The target was an oxidoreductase molybdopterin-binding domain-containing protein from Chloroflexota.

Target sequence: MDEPSAWTPPHSHEPNPAPPSDDASFVLSSDTQSYRLTPEDLRQLPQQTIADCLIVSTGHPSSGPFVFGGVALLSLIDHYVNLAWVEVDVKSEDGFGARLTAEELRQAGDRPALLALTIDGRPLTRAEGLVRLIVPSETDDALRQVKWVGEIRIR

Starting minibinder sequence: QEIVLEDFPGPFTVELLDDDDDISLSAGDNIIKAKPLSSDPKNIYRVRITREDGSFLERTVKIRFRN

Here is the predicted structure of the unmutated complex.
């Protein structure tokens, strides 16, 4: 007789209240290539600032507005990836992530999805994510913000 | 065979992250349903749960089927 299974993460530990590591590097990969990149690599690419951005958390009032600075996600991908692609997954070291389509990235206009390195003119702290994906076109349920970016996977 | 997710509300889809063929997963609103496809399935699986807005959560889950 089958019974309903209890879902318990095996050997799971409480979420780390601090970021998983001080290492802000991440992997950008496709089916054919893989790059380990650092914030310094990002600083070598065209920088963009986007004002009037919010930080949104499920179940909490949003905070802001802030000015974020960094590299447009599409610009990073176009710099390193020469293949056609349709989606990108941006994943945090903690297992949370966001999927974005190539179409939505190309249609974002003046407010592209951004890999942010600065907030209000200063570097992001470790607690703020070191490298943070923001999606400024999402104003109500911007649940696709990703702290501690560890992997960006193209397909 | 039903797992309720309190902190990641649906609707969502679910997928196995490894090449497991010993169970089948499906998703409803806040529920993951698991069916064994083997007489001796594993009890630990890596999954991704994806909401319609594209946000997702990857977790290792323990699923136990009783006889």
């Amino acid at each position: 007789m089958d019974e309903p299974s209890a879902w318990t993460p095996p050997h799971s530990h409480e979420p780390n209240p601090a970021p998983p590591s001080d290492d802000a590097s991440f992997v950008l990969s496709s089916d054919t290539q893989s790059y380990r990149l650092t914030p310094e690599d990002l600083r070598q690419l065209p920088q963009q600032t986007i004002a009037d951005c919010l930080i949104v958390s499920t179940g909490h009032p949003s905070s802001g507005p802030f000015v974020f600075g960094g590299v447009a996600l599409l610009s990073l991908i176009d710099h390193y990836v020469n293949l056609a692609w349709v989606e990108v997954d941006v994943k945090s070291e903690d297992g949370f992530g966001a999927r974005l389509t190539a179409e939505e990235l190309r249609q974002a206009g003046d407010r592209p999805a951004l890999l942010a390195l600065t907030i209000d003119g200063r570097p992001l702290t470790r607690a703020e994510g070191l490298v943070r994906l923001i999606v400024p076109s999402e104003t109500d349920d911007a649940l696709r913000q990703v702290k501690w970016v560890g992997e960006i996977r193209i397909r | 065979q039903e797992i309720v997710l309190e902190d990641f509300p649906g609707p969502f889809t679910v997928e196995l992250l490894d090449d497991d063929d010993d169970i089948s997963l499906s998703a409803g609103d806040n529920i993951i349903k698991a069916k064994p496809l083997s007489s001796d399935p594993k009890n630990i699986y890596r999954v991704r749960i994806t909401r319609e807005d594209g946000s997702f959560l990857e977790r290792t889950v323990k699923i136990r089927f009783r006889n």

All structures and binding effects described here were computed, not observed in experiments.

## Design 1

The binder received two loop mutations, L to Q at position 5 and D to N at position 53. L5 had rested against target W7, and the backbone of D53 had hydrogen-bonded to target R144. According to the prediction, the pair made the binder better at holding the target, and this design became the current lead.

In a shifted pose, Q5 only grazed the target, while N53 kept the R144 bond and added one to the backbone of target A142. An amide can donate a hydrogen bond where a carboxylate cannot, which may have helped, though neither mutation was tried alone.

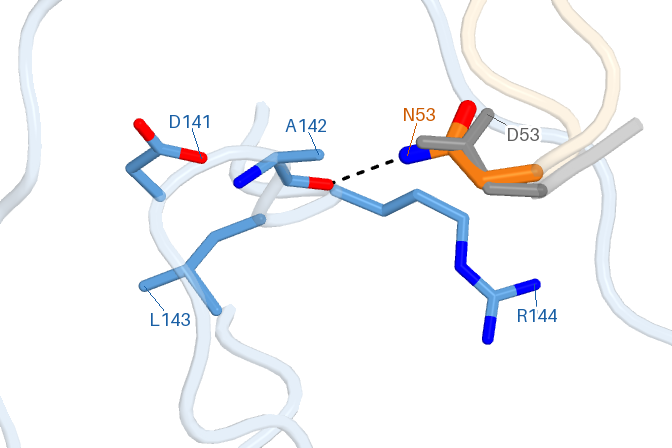
D to N at binder position 53, with the old side chain gray, the new one orange, and target residues including A142 and R144 blue. In every panel, a dashed line is a polar contact in that particular model; a bond that most other predictions lack is treated as absent in the text.

## Design 2

The mutation was I to N at position 3, a loop site that had packed against target W7. Computed binding was essentially unaltered, so the current lead stood. N3 formed a backbone hydrogen bond with target N16, perhaps offsetting the lost hydrophobic contact.

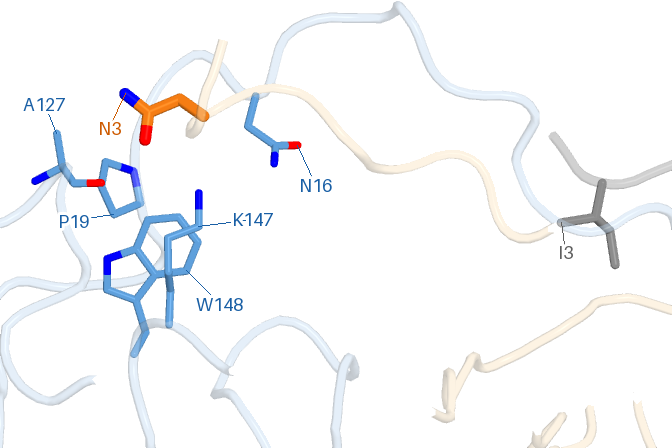
I to N at binder position 3, with target N16, P19, K147 and W148.

## Design 3

In strand 5, V was changed to I at position 61, where valine had touched target W7. The modelled interface bound no differently, and the mutation was set aside. The pose moved, I61 settled against target P10, and binder I32 lost W7. One nonpolar contact seemed to have replaced others without net gain.

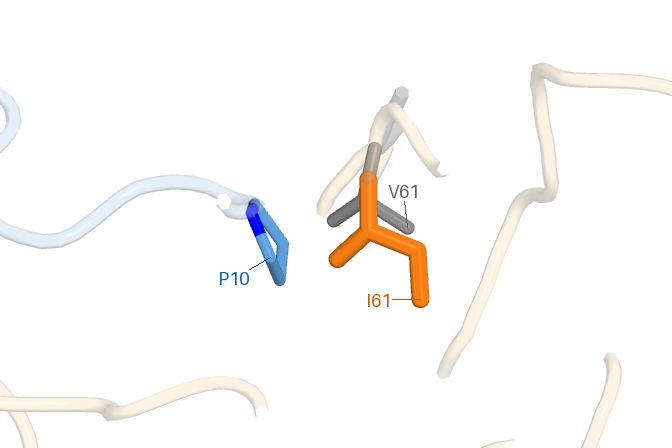
V to I at binder position 61, beside target P10.

## Design 4

This design combined K to I at position 35, F to W at position 56 and E to N at position 58. K35, in strand 3, had no lasting target contact. In strand 5, F56 had lain against target D89, K91, G97 and A98, and E58 had formed a salt bridge with K91. Predicted affinity fell sharply relative to the current lead, which was retained.

I35 stayed clear of the target and W56 additionally reached target R99, but N58 lost the salt bridge. The pose shifted, also separating binder R48 from target D89. Losing these charge pairs was a plausible cause, although the mutations could not be judged separately.

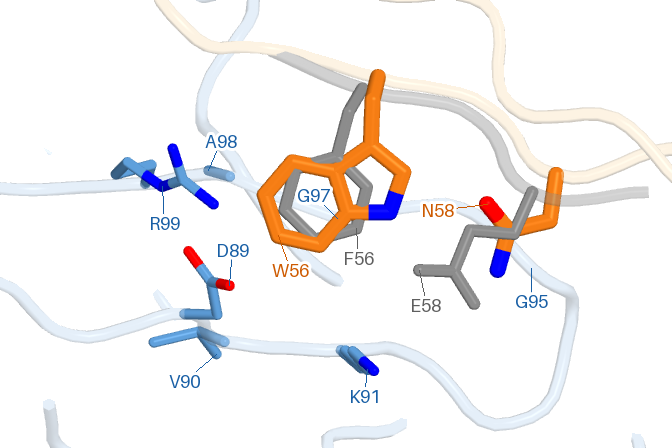
F to W at binder position 56 and E to N at position 58, with target D89, K91, G95, G97 and R99.

## Design 5

The mutations were G to Y at position 54, E to T at position 58 and R to K at position 66. G54 and E58 had made backbone hydrogen bonds with target R99 and G95, E58 had also paired with target K91, and R66 had brushed target D2 and E3. Checked in silico, the combination looked like a severe downgrade and was dropped.

No reliable pose emerged. Tyrosine may not have fitted where glycine approached the target's strand, and threonine could not supply the charge for K91, but both explanations were conjecture.

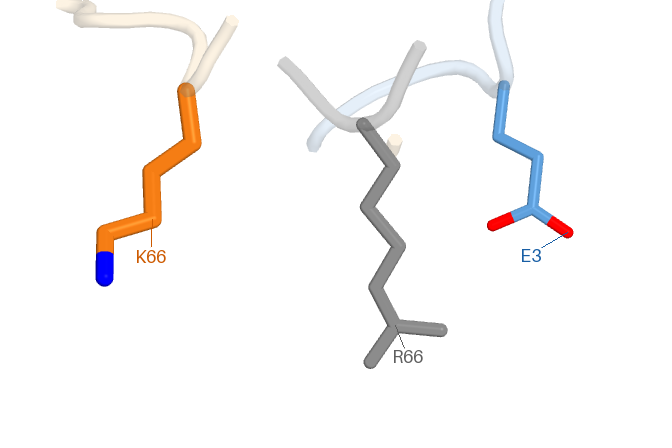
R to K at binder position 66, overlaid on the earlier pose near target E3.

## Design 6

This design brought together I to N at position 3, V to I at position 61 and R to Q at position 66. I3 and V61 had both contacted target W7, while R66 had lain loosely by target D2 and E3. Predicted binding improved, and all three mutations entered the current lead.

N3 bonded to target N16 backbone to backbone, I61 stayed on W7, and Q66 skimmed target M1. Since the first two mutations had been neutral individually, the gain might have come from Q66 or from the combination.

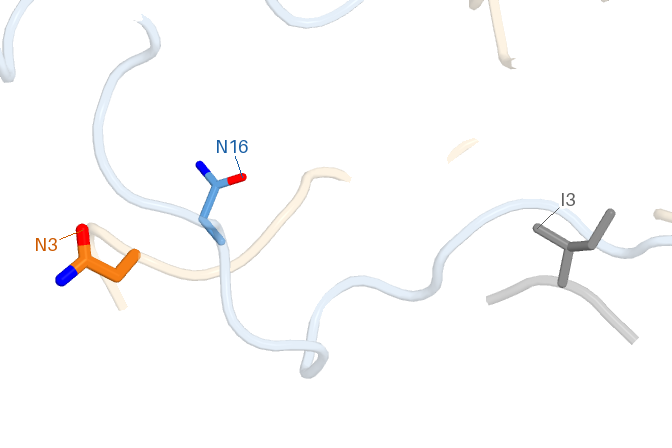
I to N at binder position 3, beside target N16.

## Design 7

In strand 4, R was changed to S at position 51, where arginine had only grazed target T58. The prediction made this binder worse at holding the target, so R51 stayed. S51 had no stable contact, and in the altered pose binder Q5 left target P10. The arginine's faint contact did little to explain the loss.

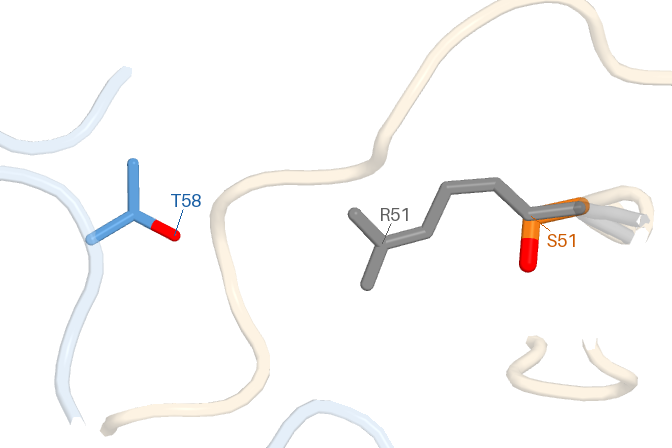
R to S at binder position 51, near target T58.

## Design 8

The mutations were Q to H at position 1, L to H at position 57 and F to H at position 65. Q1 had no regular partner, L57 in strand 5 had packed against target P10 and F96, and F65 had rested on target S5. Computed binding was weaker, and the current lead was kept.

H1 and H57 made only glancing contacts, H65 made no steady ones, and binder F8 lost F96 as the pose moved. The more polar histidine probably suited the P10 and F96 surface less well than leucine, though this mutation was not isolated.

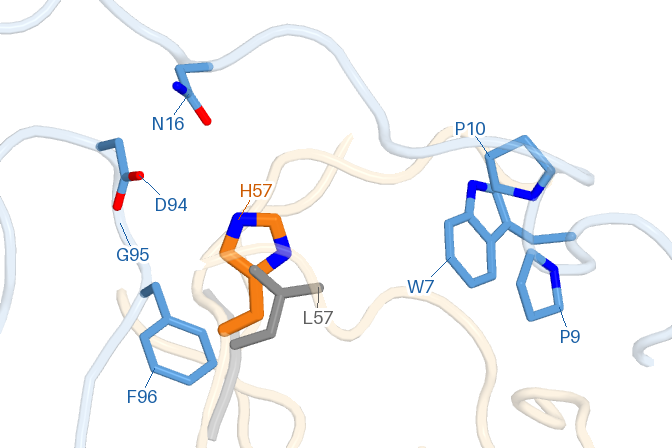
L to H at binder position 57, with target P10, D94, G95 and F96.

## Design 9

Two loop residues were changed, V to T at position 4 and F to L at position 8. V4 had packed against target H13 and H60, and F8 against target F96. The modelled interface bound worse, and neither mutation was kept.

After a shift in pose, T4 lay loosely by target S57, T58 and H60, and L8 scarcely reached F96. Both mutations removed nonpolar surface, so either could have loosened the loop.

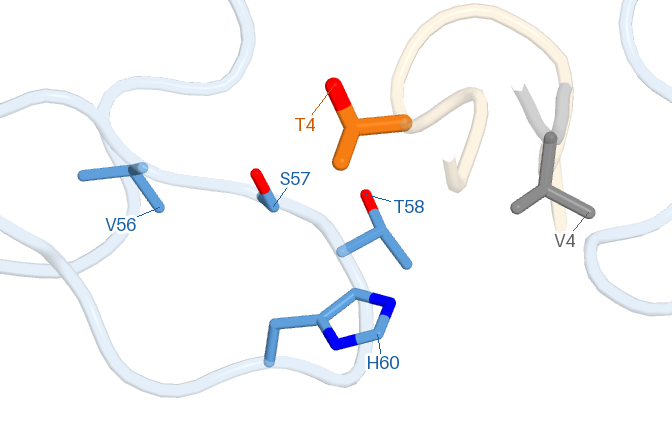
V to T at binder position 4, with target S57, T58 and H60.

## Design 10

The mutation was N to S at position 3, whose backbone had bonded to target N16. Predicted affinity increased, making this the current lead.

S3 kept that bond, while binder E6 gained a salt bridge with target K147 and binder D7 met target H11. The smaller side chain may have let the neighboring residues settle closer.

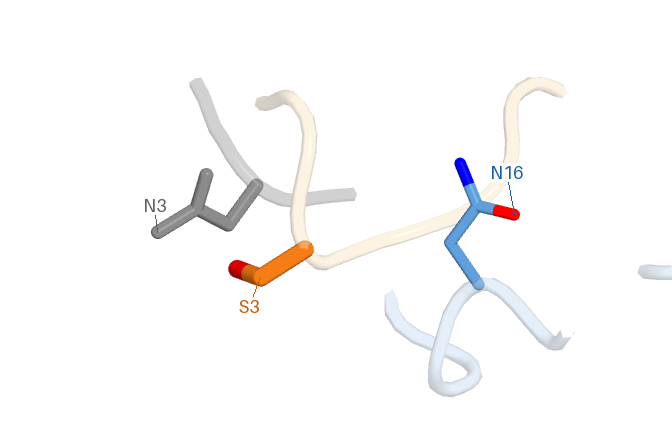
N to S at binder position 3, beside target N16.

## Design 11

Next came V to I at position 4, where valine had rested on target H13. In silico this looked like an even trade, and V4 was retained. I4 held the same contact, and binder I63 gained one with target S5. The site apparently tolerated an extra carbon without profiting from it.

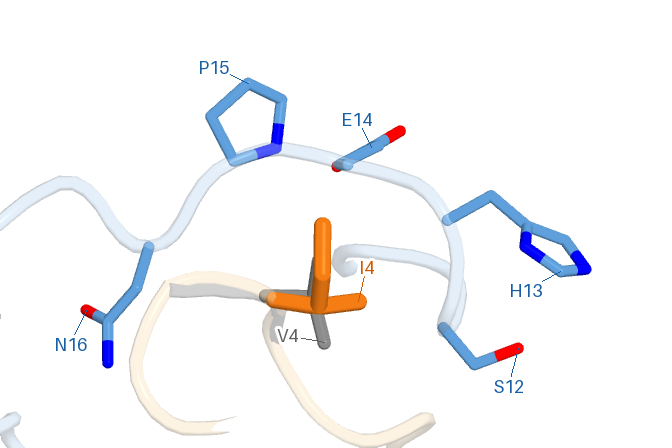
V to I at binder position 4, with target S12 through N16.

## Design 12

The mutation was E to N at position 6, a loop residue that had packed against target F96 and paired with target K147. Predicted binding was greatly impaired, and the current lead stood.

N6 had no persistent contact, the pose changed, and binder E2 lost target N16, P20 and R126. The shorter, neutral side chain seemed unable to hold this end of the binder in place.

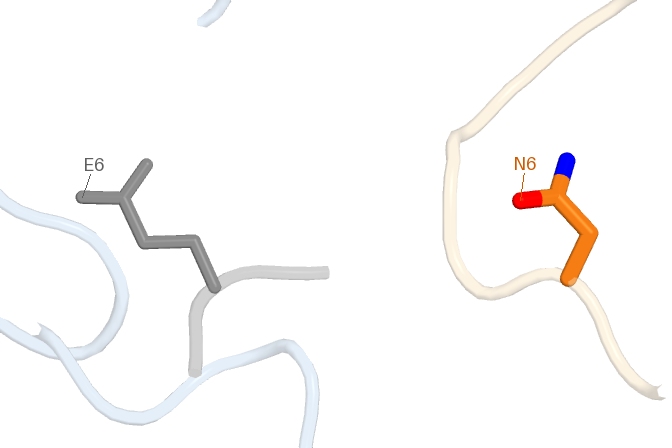
E to N at binder position 6, with no target residue near enough to draw.

## Design 13

The mutation F to L at position 8 was now tried alone, replacing the ring that had lain against target F96. According to the prediction, it made the binder far worse at holding the target, so F8 stayed.

L8 touched target P9 instead, and binder E2 again lost N16, P20 and R126 on the target. Together with design 9, this suggested that leucine could not reproduce the contact between the aromatic rings.

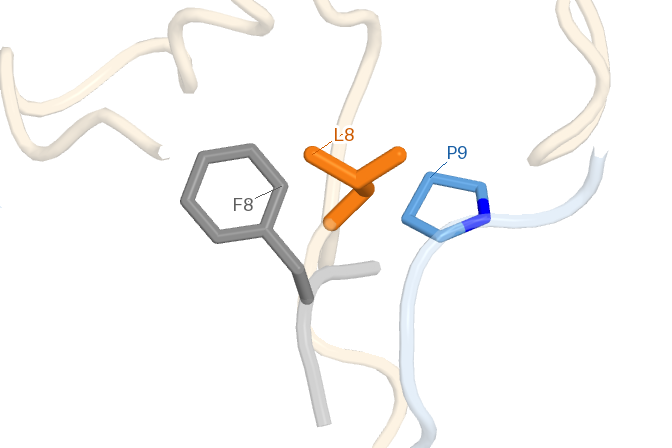
F to L at binder position 8, beside target P9.

## Design 14

This design combined Q to I at position 5, P to N at position 9 and R to N at position 59. Q5 had lain along target P10 and P15 through P17, hydrogen-bonding to the backbone at E14 and P15. P9 of the binder had no steady partner. R59, in strand 5, had packed on target W7 and bonded to the backbone of target D94. Computed binding was much weaker, and the design was discarded.

The pose shifted, and none of the new residues held a contact. Isoleucine lacked glutamine's hydrogen-bonding amide and asparagine lacked arginine's reach, so either might have contributed, as might a more flexible loop without proline.

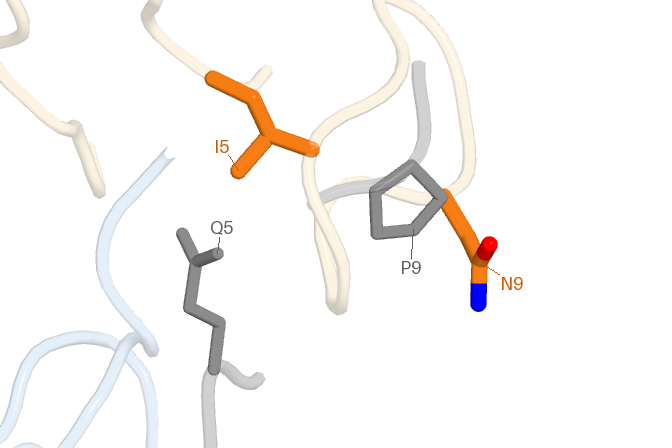
Q to I at binder position 5 and P to N at position 9, with no target residue within drawing range.

## Design 15

In strand 3, K was changed to R at position 33, where lysine had brushed target S5 and A6. The modelled interface bound better, and this became the current lead.

R33 touched the same residues just as lightly. Elsewhere, the hydrogen bonds from binder E2 and S3 to target N16 rearranged, and binder V4 moved from target H13 to P10. The arginine's own contacts did not account for the gain.

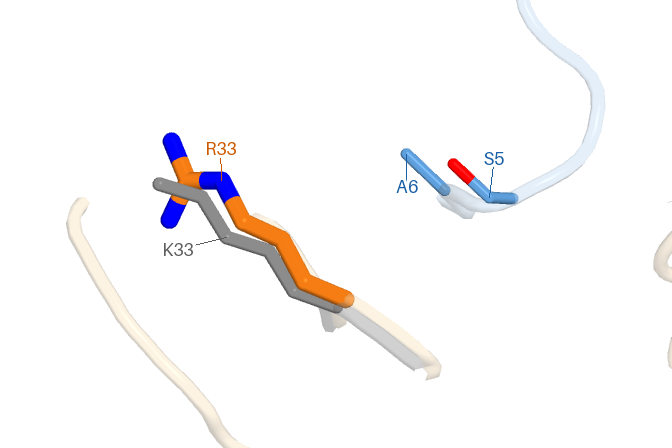
K to R at binder position 33, near target S5 and A6.

## Design 16

The mutation was E to K at position 6. In the current lead, E6 had packed against target S57 and F96 and hydrogen-bonded to the backbone of target T58. Predicted affinity decreased, and E6 was kept.

K6 retained only the F96 contact. Its long chain could apparently still pack there, unlike asparagine in design 12, but its amine could not accept a hydrogen bond as glutamate could.

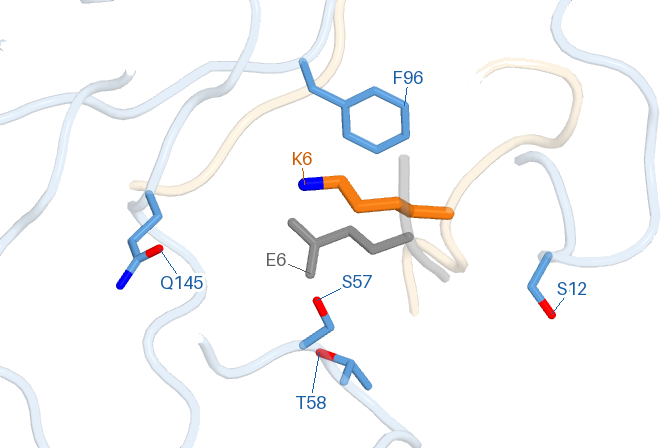
E to K at binder position 6, with target S57, T58 and F96.

## Design 17

The mutations were I to Y at position 31 and R to Y at position 59. I31, in strand 3, had packed against target A6 and T8, while R59 had contacted target W7 and P17 and bonded to the D94 backbone. Checked in silico, the pair looked like a major downgrade and was rejected.

Y31 only skimmed target A6 through P9. Y59 packed on target W7, P9 and P10 but lacked the D94 bond, and binder E2 lost its salt bridge with target R126. The added rings probably failed to make up for the lost polar contacts, though neither was tested alone.

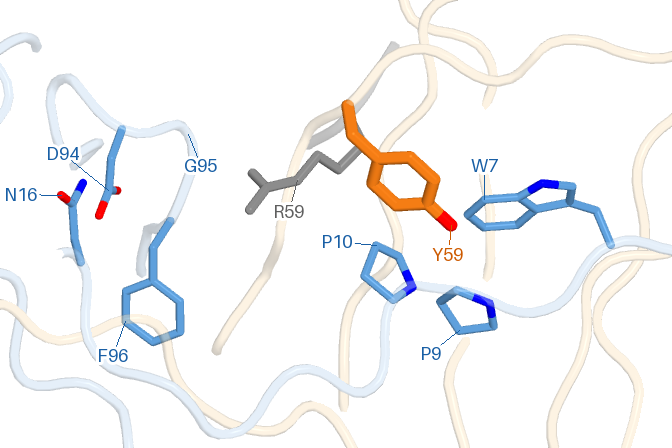
R to Y at binder position 59, with target W7, P9, P10 and D94.

## Design 18

The mutation was I to L at position 61, where isoleucine had lain against target W7. Predicted binding was severely impaired, and the current lead was unchanged.

L61 still touched W7, but binder E2 lost target N16, R126 and W148. The local contact did not explain so large an effect. Valine and isoleucine, both tolerated here, branch at the beta carbon and favor strands, which may have mattered.

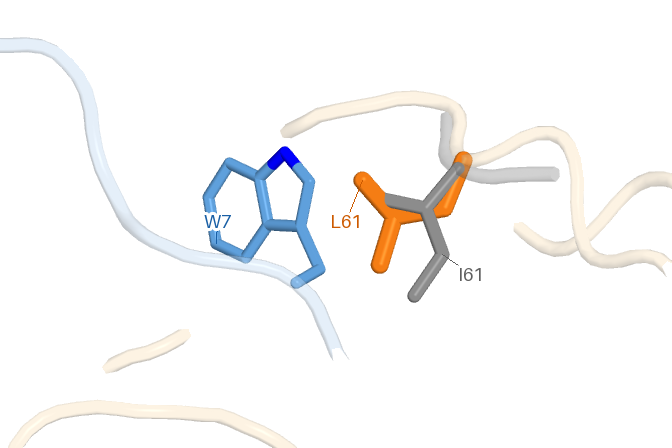
I to L at binder position 61, beside target W7.

## Design 19

The mutations were K to Y at position 62 and I to V at position 63. K62, in strand 5, had no regular target contact, and I63, in the following loop, had grazed target S5. The prediction made this binder worse at holding the target, so neither mutation was adopted.

Y62 remained without a partner and V63 still grazed S5, offering no local explanation. Binder E2 again lost target N16, R126 and W148, suggesting an indirect effect.

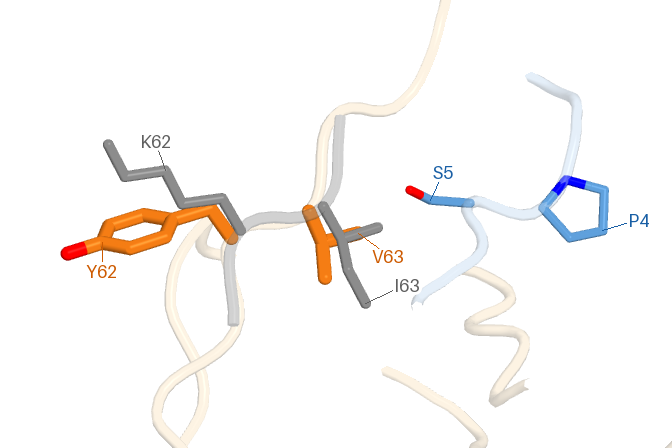
K to Y at binder position 62 and I to V at position 63, near target P4 and S5.

## The final design

Design 15 was the best overall, with a confidently modelled interface and far better predicted binding than the start. It carried S3, Q5, R33, N53, I61 and Q66.

Final sequence: QESVQEDFPGPFTVELLDDDDDISLSAGDNIIRAKPLSSDPKNIYRVRITRENGSFLERTIKIRFQN

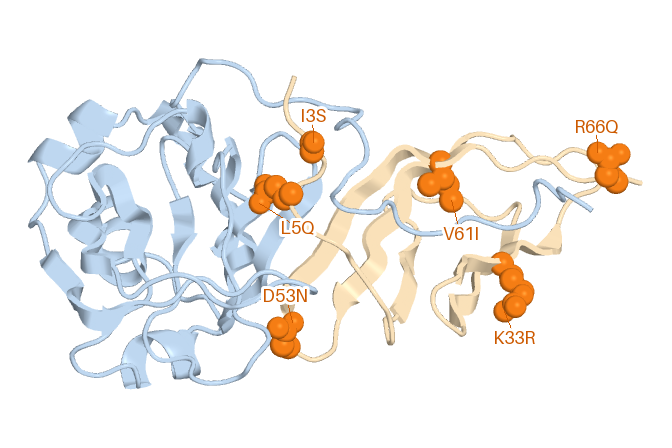
The whole final complex, with the target pale blue, the binder pale orange and the mutated side chains as orange spheres.

## What the predictions favored

Against the target's strand edge, the predictions favored backbone pairing from binder G54, F56 and E58 to target R99, G97 and G95. Alongside it, binder E58 and R48 complemented target K91 and D89, and N53 bonded to A142 and R144. Designs that removed the charge at 58 or the arginine at 59 fared badly, though always with other mutations present.

Around target F96 and P10, the preferred binder residues were an aromatic F8, a nonpolar L57 and valine or isoleucine at 4. Target W7 was covered by binder I32, R59 and a beta-branched residue at 61.

The binder's first loop did best with a small serine at 3 and glutamate at 6. In the final model, binder Q5 hydrogen-bonded to target S92, D94 and K147, and binder E2 paired with target R126, a contact lost in many weaker designs. Arginine was preferred at 33 and 51, for unclear reasons. The clearest choices to avoid, each predicted to weaken binding on its own, were asparagine or lysine at 6, leucine at 8 or 61, and serine at 51.